Biochemist: A phenylalanine on one of the target's strands sits amid several binder side chains. The target is a winged helix-turn-helix transcription repressor HrcA DNA-binding domain-containing protein from Halobacteriales.

Its sequence is: MVQIDLTTSQEQTLTALVNHHRSADGPVKGQTIADDVDRSLGTVQNQMQSLAQLGLVEGHSGPEGGYVPTEQAYAALGRDPGAETESLTVARDFERLDVTVDGIRFTTVNHPEECRAQLHLQQSVGQFSVGQAVAAGPTPKHNLVVAGTIVAIDDTQNTLILDIAQVEAPVEPPE

The starting 80-residue minibinder is: RIAAIDQLGDGPGGEFLVLIYGNRLVLAQADPLPDDPDVYRVNIPIFERKGDTYVFARAESFDAENPTEEELEAEAEKYL

The predicted pose of the binder on its target:
């Protein structure tokens, strides 16, 4: 892992770039970043040149151009780049499926005796059916595996709704 | 003993707090409410250790205005 020491100003600008790029899925205009961090466009452009020299930003020319963060930008911010073929995977019937989970939302307000969770998948949910037992994990930091039963499927949002029964954690928590 | 965030991504559901101590595993997650961006629904599912796994016991929830990670940890710690 490469550590790059950024100034506070550089960190704010790079953070704004990463956040906007993930939402927009394309090059981010310097003016968009300038508005977000409340600095002049010229200042932001100078910072982007410095960040590019550090290997953290790529500039793209032309009317549809802008700035794109590199993989090293995530490391410099202390973020997991989502190396990200490594999002959580799903297992069903003891077989690992070729799908990935990028979000788990716990929705327990209306069901205090049930642990409901929405698993958001990066792929289609069409291979799943209500009633199937699935496990999702391991999570990046704690290696948790969340196991439950599908109680509903929202194919318009690529979401499985689970009734979570248990969580597996590392085999030897200190006991 | 353990209290740290597990992060799956930057979008909805992309992170939650994990607390593990003794025979309890407690998760905490704050989601913004759709009608008020300053108010978050905090969900805290609680699991009890049974052998090699943690089995769901119950869940708590409440709404909070712009909760901090420290505030979420303090609330979730009550259930350890």
């Amino acid at each position: 892992m490469v550590q790059i020491d950024l100034t506070t100003s550089q960190e704010q600008t790079l953070t704004a770039l990463v956040n906007h790029h993930r939402s927009a899925d394309g090059p981010v205009k310097g003016q968009t970043i300038a508005d977000d961090v409340d600095r002049s466009l010229g200042t932001v452009q100078n910072q982007m040149q410095s960040l590019a020299q550090l290997g953290l930003v790529e500039g793209h020319s032309g009317p549809e151009g802008g700035y794109v963060p590199t993989e090293q930008a995530y490391a410099a911010l202390g973020r997991d780049p989502g190396a990200e073929t490594e999002s959580l995977t799903v297992a069903r019937d003891f077989e690992r499926l070729d799908v990935t989970v990028d979000g788990i939302r716990f929705t327990t307000v209306n069901h205090p005796e049930e642990c409901r969770a929405q698993l958001h998948l990066q792929q289609s949910v069409g291979q799943f059916s209500v009633g199937q037992a699935v496990a999702a994990g391991p999570t990046p930091k704690h290696n948790l595996v969340v196991a439950g039963t599908i109680v509903a499927i929202d194919d318009t949002q690529n979401t499985l709704i689970l009734d979570i029964a248990q969580v597996e954690a590392p085999v030897e928590p200190p006991e | 003993r353990i209290a740290a965030i597990d992060q799956l991504g930057d979008g909805p559901g992309g992170e939650f707090l994990v607390l593990i101590y003794g025979n309890r595993l407690v998760l905490a997650q704050a989601d913004p409410l759709p009608d008020d961006p300053d108010v978050y629904r905090v969900n805290i599912p609680i699991f009890e250790r049974k052998g090699d796994t943690y089995v769901f016991a119950r869940a708590e929830s409440f709404d909070a205005e712009n909760p901090t990670e420290e505030e979420l940890e303090a609330e979730a710690e009550k259930y350890l």

Structural biologist: All structures and binding effects here are computed, and would take experiments to confirm.

Biochemist: What happens with Asp6Asn, Leu8Met and Phe47Pro in the binder?

Structural biologist: Asp6 hydrogen-bonds to the target's Thr139–His142 loop, Leu8 touches target Leu88 and Ile104, and Phe47 covers target Ile164, Gln166 and Val167. Computed binding goes down sharply. No reliable pose emerges to explain it, though proline may disrupt the binder's fourth strand.

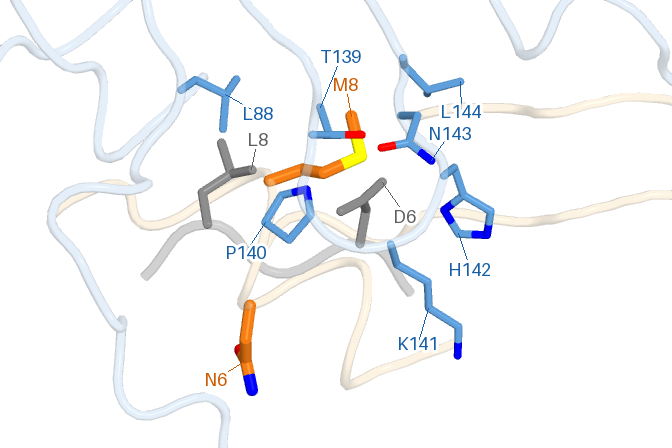
Leu8Met and Asp6Asn are overlaid on the earlier pose near target Leu88 and His142, with old side chains gray, new ones orange and target residues blue. In every panel, a dashed line is a polar contact in that particular model; only those that persist from model to model count as bonds in the text.

Biochemist: And Asp6Glu alone?

Structural biologist: Asp6's partners include the backbone of target Lys141 and His142. The swap is expected to enhance affinity, and gives the new parent sequence, on which subsequent swaps build. Glutamate keeps those backbone bonds and one to target Thr139, perhaps at a more comfortable reach.

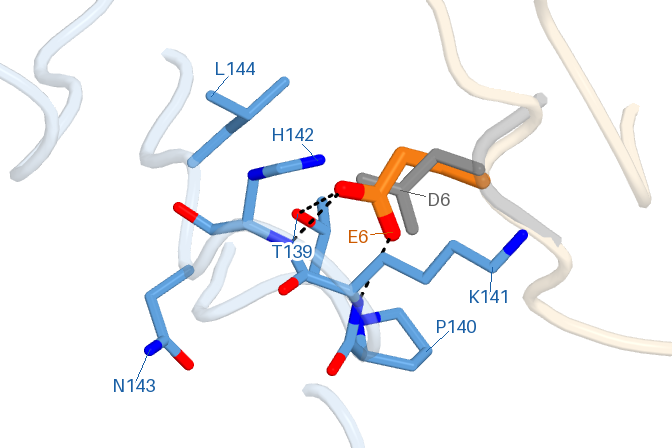
Asp6Glu is shown beside target Thr139, Lys141 and His142.

Biochemist: What about Ala4Gly, Asn43Asp and Glu70Ser?

Structural biologist: Ala4 grazes target Lys141 and His142, Asn43 bonds to target Phe106 and Thr108, and Glu70 has no steady partner. The trial is predicted to be neutral, so the parent sequence stays. Asp43 loses the Phe106 backbone bond while Ser70 bonds to target Asp5, possibly compensating.

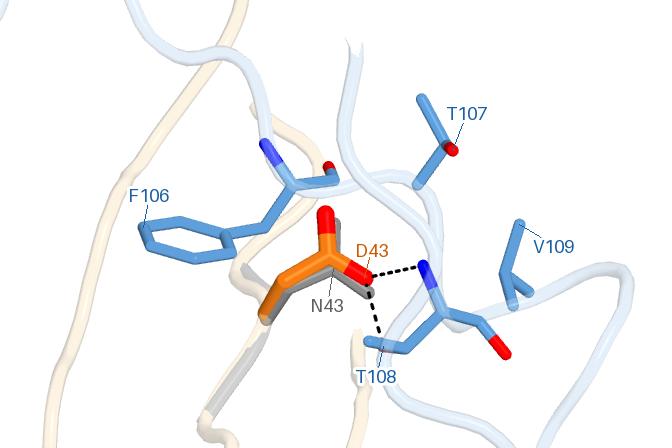
Asn43Asp appears near target Phe106 and Thr108, with the old binder overlaid on the new pose.

Biochemist: How does Glu6Tyr fare?

Structural biologist: Glu6 bonds to target Thr139 and the nearby backbone. The variant underperforms in silico. Tyrosine rests against target Thr139, Pro140 and Leu144 without those bonds, suggesting that packing cannot replace them.

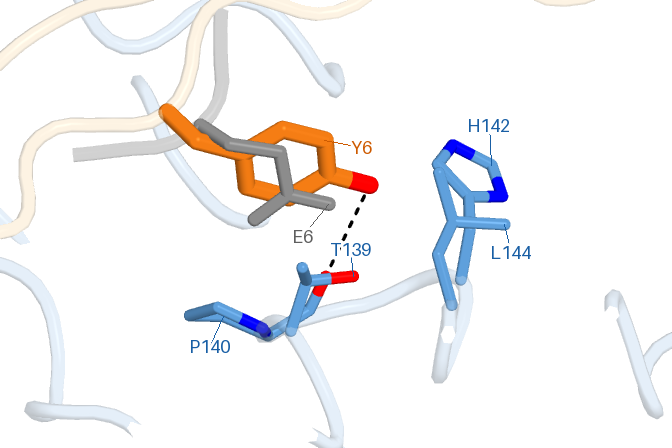
Glu6Tyr appears near target Thr139 and Leu144, with the old binder overlaid on the new pose.

Biochemist: And Gln7Tyr, Ile20Trp and Glu69Leu?

Structural biologist: Gln7 and Ile20 only brush target Pro140 and Ala169, respectively, and Glu69 makes no lasting contact. Computed binding goes up, and all three enter the parent sequence. Tyr7 bonds to target Asn19, Trp20 covers target Leu144, Ala169, Pro170 and Pro173, and Leu69 meets target Asp5, Leu6 and Glu11. Burying more nonpolar surface probably helps, but no swap is isolated.

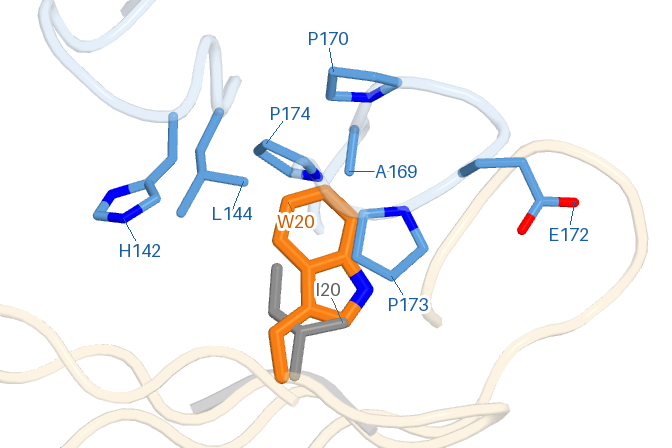
Ile20Trp appears among target Leu144, Pro170 and Pro173, with the old binder overlaid on the new pose.

Biochemist: What does Ile2Tyr do?

Structural biologist: Ile2, on the first strand, touches target Pro173. Computed binding holds level, so the swap is left out. Tyrosine adds a hydrogen bond to target His142 and reaches Pro174, but packing lost elsewhere, at target Leu144 and Val167, may offset that.

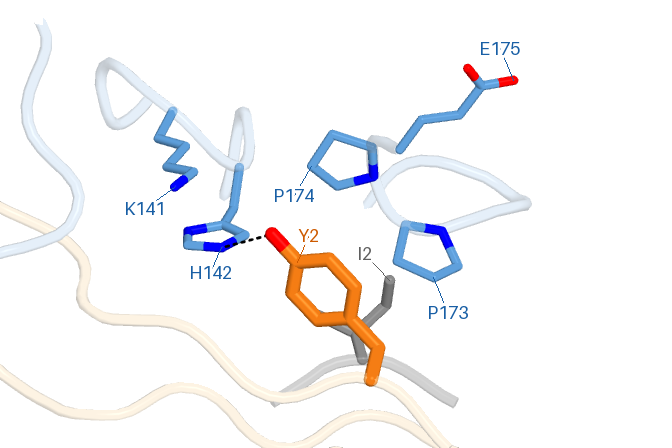
Ile2Tyr is shown with target His142, Pro173 and Pro174.

Biochemist: Suppose Ile2Tyr comes with Thr53Val and Glu60Ser?

Structural biologist: Besides Ile2's proline contact, Thr53 touches target Gln166 and Glu60 bonds to target His111. This scores alongside the parent sequence, which stays. Tyr2 again bonds to target His142, Val53 keeps the threonine's contact, and Ser60 loses its partner, so gains and losses may cancel.

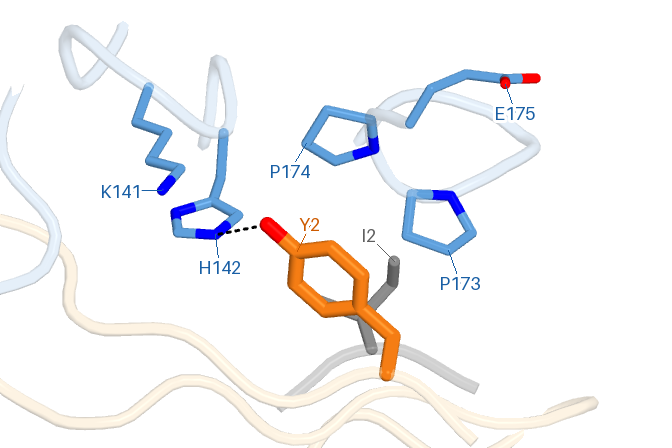
Ile2Tyr is drawn beside target His142 and Pro173.

Biochemist: What about Gly11Phe, in a binder loop?

Structural biologist: Gly11 pairs backbone to backbone with target Asp102. The swap is predicted to be neutral and is not kept. The ring lies against target Thr100, Asp102 and Gln122, apparently an even trade for the backbone bond.

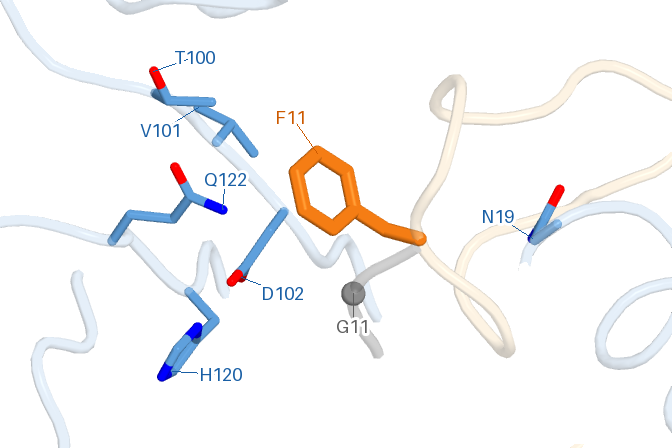
Gly11Phe is shown with target Thr100, Asp102 and Gln122.

Biochemist: How about Ile5Asp, Arg58Ala and Pro67Ser?

Structural biologist: Ile5 skims target Leu77 and Lys141, Arg58 leans on target Pro112, and Pro67's backbone bonds to target Thr8. The set is expected to reduce affinity. Asp5 and Ala58 of the binder make only glancing contacts, and Ser67 lets go, perhaps because proline held that loop in shape.

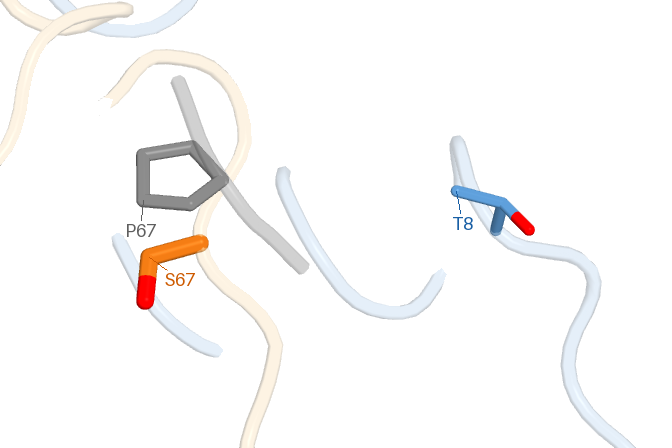
Pro67Ser is shown beside target Thr8.

Biochemist: And Leu8Lys, Phe16Arg and Gln29Glu?

Structural biologist: Leu8 nestles against target Leu88 and Ile104, Phe16 touches target Phe106, and Gln29 bonds to the target backbone at Ile104 and Phe106. This scores far below the parent sequence. Lys8 nearly loses contact, and Glu29 drops the Ile104 bond, although Arg16 gains one. Burying charges on this largely nonpolar patch is probably costly.

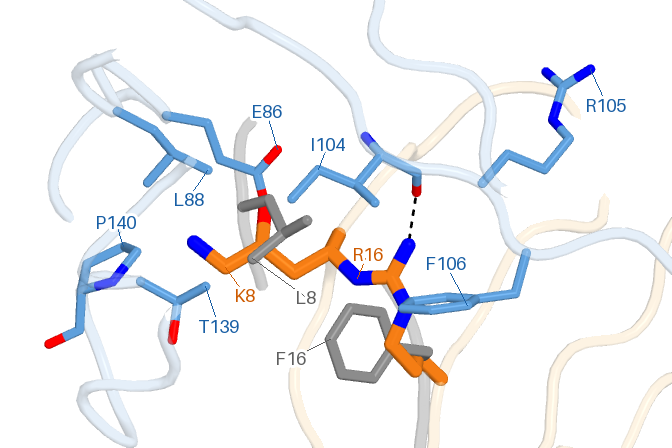
Leu8Lys and Phe16Arg appear near target Leu88, Ile104 and Phe106, with the old binder overlaid on the new pose.

Biochemist: What comes of Pro12Tyr, Pro45Thr and Tyr54Asn?

Structural biologist: Pro12 touches target His120, Pro45 target Phe106 and Cys115, and Tyr54 target Val167 and Ala169. The trial is predicted to be strongly deleterious. Tyr12 reaches target Asp36, but Thr45 leaves target Phe106, and Asn54 leaves target Ala169 despite keeping its backbone pairing. Lost nonpolar packing may be responsible.

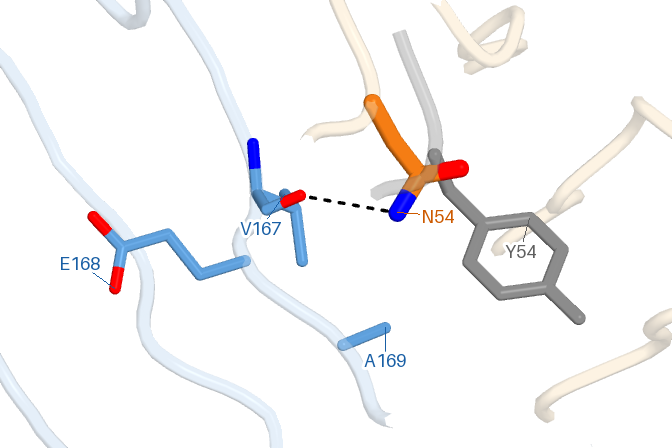
Tyr54Asn is shown with target Val167, Glu168 and Ala169.

Biochemist: And Ile2Tyr with Ile5Arg and Ser61Ala?

Structural biologist: Ile2 touches target Pro173, Ile5 hardly reaches the target, and Ser61 meets target Thr108. The combination outperforms in silico and becomes the parent sequence. Tyr2 bonds to target His142, Arg5 forms a salt bridge with target Glu11, and Ala61 keeps the serine's contact. Since Ile2Tyr alone is neutral, the salt bridge is a plausible contributor, though it is not tested separately.

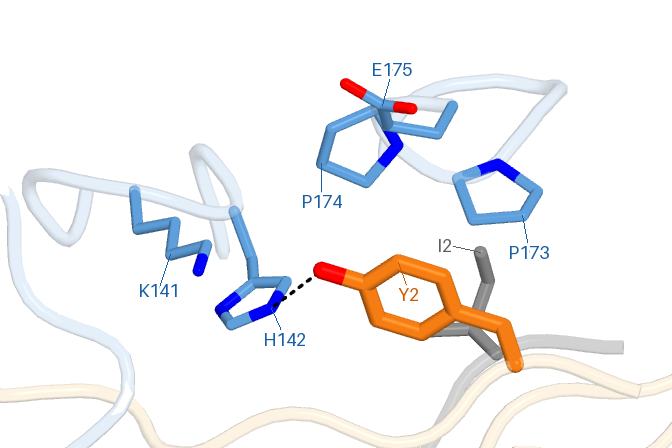
Ile2Tyr is drawn with target His142, Pro173 and Pro174.

Biochemist: What does Tyr2Trp change?

Structural biologist: Tyr2 bonds to target His142 and lies along Pro173 and Pro174. Computed binding goes down. Tryptophan still touches the histidine but bonds to the target's Pro174 backbone instead, and binder Val18 and Trp20 lose their histidine contacts. The larger ring may unsettle this cluster.

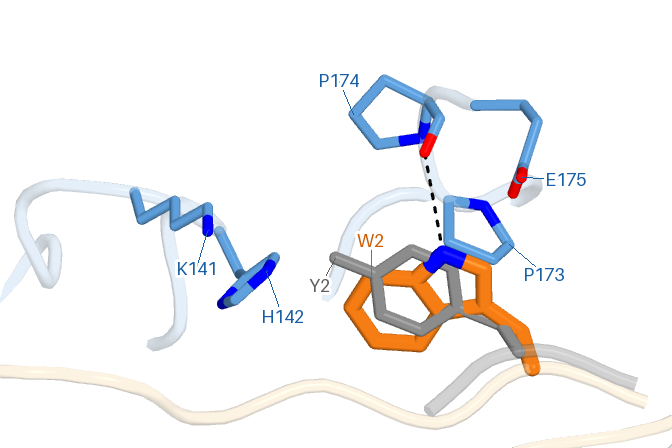
Tyr2Trp is shown beside target His142, Pro173 and Pro174.

Biochemist: How does Glu6Tyr fare in this parent sequence?

Structural biologist: Glu6 now bonds to target Thr139, His142 and the loop's backbone. The swap is expected to reduce affinity greatly. Tyr6 retains only the Thr139 bond, and binder Tyr2 loses target His142, suggesting that glutamate positions the loop for its neighbors.

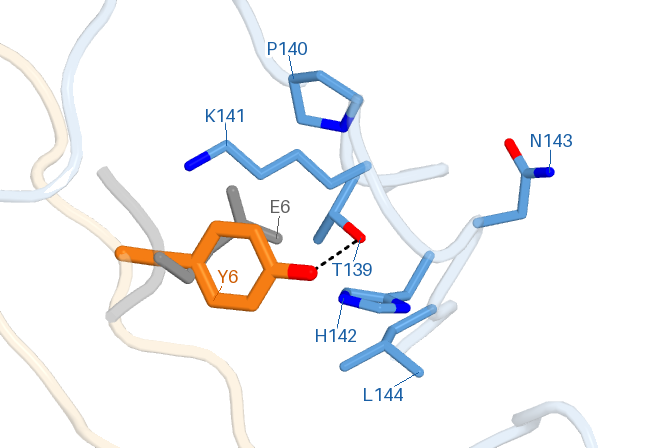
Glu6Tyr is shown with target Thr139, His142 and Leu144.

Biochemist: What about Glu6Met, Asn43Tyr and Phe47His?

Structural biologist: Glu6 holds that loop, Asn43 bonds to target Phe106 and Thr108, and Phe47 covers target Ile164, Gln166 and Val167. The variant underperforms badly in silico. Met6 makes scant contact, Tyr43 bonds to the target's Glu114 backbone instead, and His47 keeps only target Val167. Any of these changes could contribute.

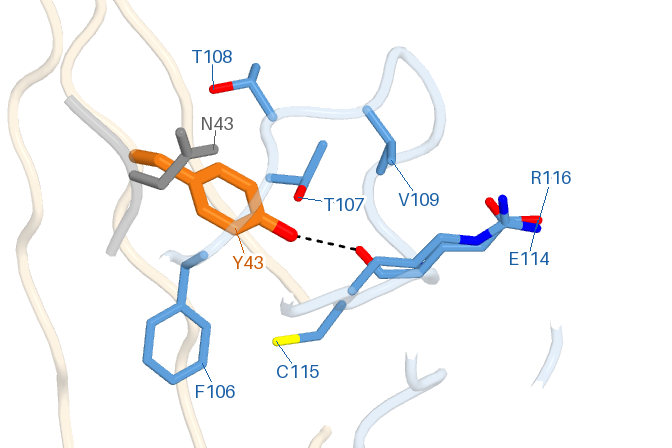
Asn43Tyr is shown with target Phe106, Thr108 and Glu114.

Biochemist: And Glu6Thr, Phe16Val and Asn43Trp?

Structural biologist: Glu6 grips the same loop, while Phe16 and Asn43 both touch target Phe106. Computed binding goes down steeply. Val16 keeps that contact, Trp43 shifts to target Thr107 and Thr108, and Thr6 touches target His142 without hydrogen-bonding. Threonine may be too short, but the effects cannot be separated.

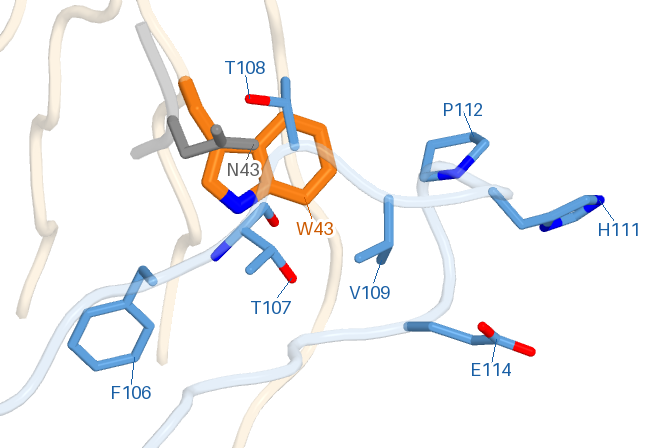
Asn43Trp is shown near target Phe106, Thr107 and Thr108.

Biochemist: What happens with Ala4Leu?

Structural biologist: Ala4 sits at the fringe of target Lys141 and His142. The swap is predicted to be deleterious. Leucine reaches target Pro174, while binder Tyr2 loses target His142 and Pro173, which suggests crowding.

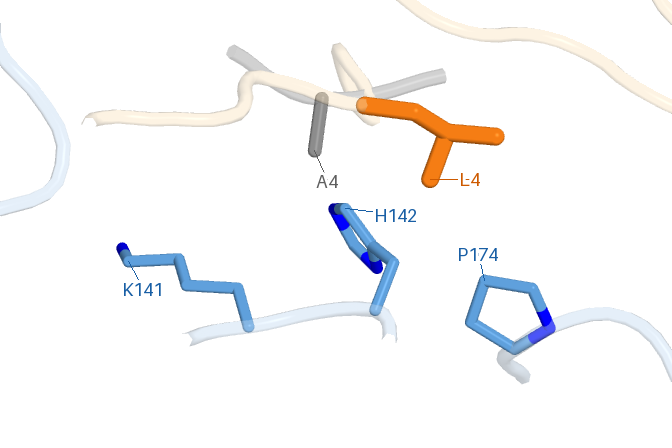
Ala4Leu is shown with target Lys141, His142 and Pro174.

Biochemist: How about Glu6Leu, Leu27Tyr and Glu60Gln?

Structural biologist: Glu6 bonds to the target's His142 loop, Leu27 touches target Phe106, and Glu60 bonds to target His111. This scores far below the parent sequence. Tyr27 adds target Val167, but Gln60 disengages, and Leu6 merely rests on target Thr139 and Leu144. Losing the loop's hydrogen bonds again seems a likely cost.

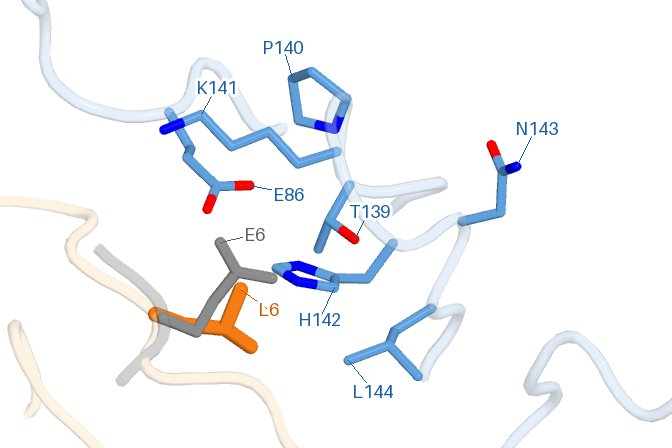
Glu6Leu is shown beside target Thr139, His142 and Leu144.

Biochemist: Which design comes out best overall?

Structural biologist: The one carrying Ile2Tyr, Ile5Arg, Asp6Glu, Gln7Tyr, Ile20Trp, Ser61Ala and Glu69Leu. It far outperforms the start in silico, and its interface is confidently modelled.

Its sequence is: RYAAREYLGDGPGGEFLVLWYGNRLVLAQADPLPDDPDVYRVNIPIFERKGDTYVFARAEAFDAENPTLEELEAEAEKYL

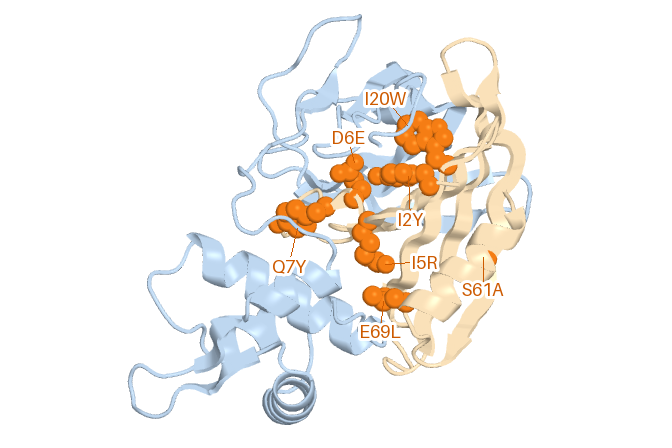
The whole final complex shows the target in pale blue and the binder in pale orange, with side chains that differ from the start as orange spheres.

Biochemist: So what does this target want from a binder?

Structural biologist: The predictions most clearly favor glutamate at binder position 6, hydrogen-bonding to the target's Thr139–His142 loop. Nearby, they prefer tyrosine to tryptophan at binder position 2, and a small residue at 4. Around target Phe106 and its strand, they favor nonpolar binder residues Leu8, Phe16, Leu27 and Pro45, with the amides of Gln29 and Asn43 bonding to the target backbone. The binder's aromatic Trp20, Phe47 and Tyr54 cover the target's C-terminal stretch, while binder Arg5 and Leu69 meet target Glu11, though support for these and the Phe106 group comes from combined swaps. The predictions argue against replacing the glutamate with a ring or a greasy chain, putting charges on the nonpolar patch, and adding bulk that displaces a neighbor's contacts.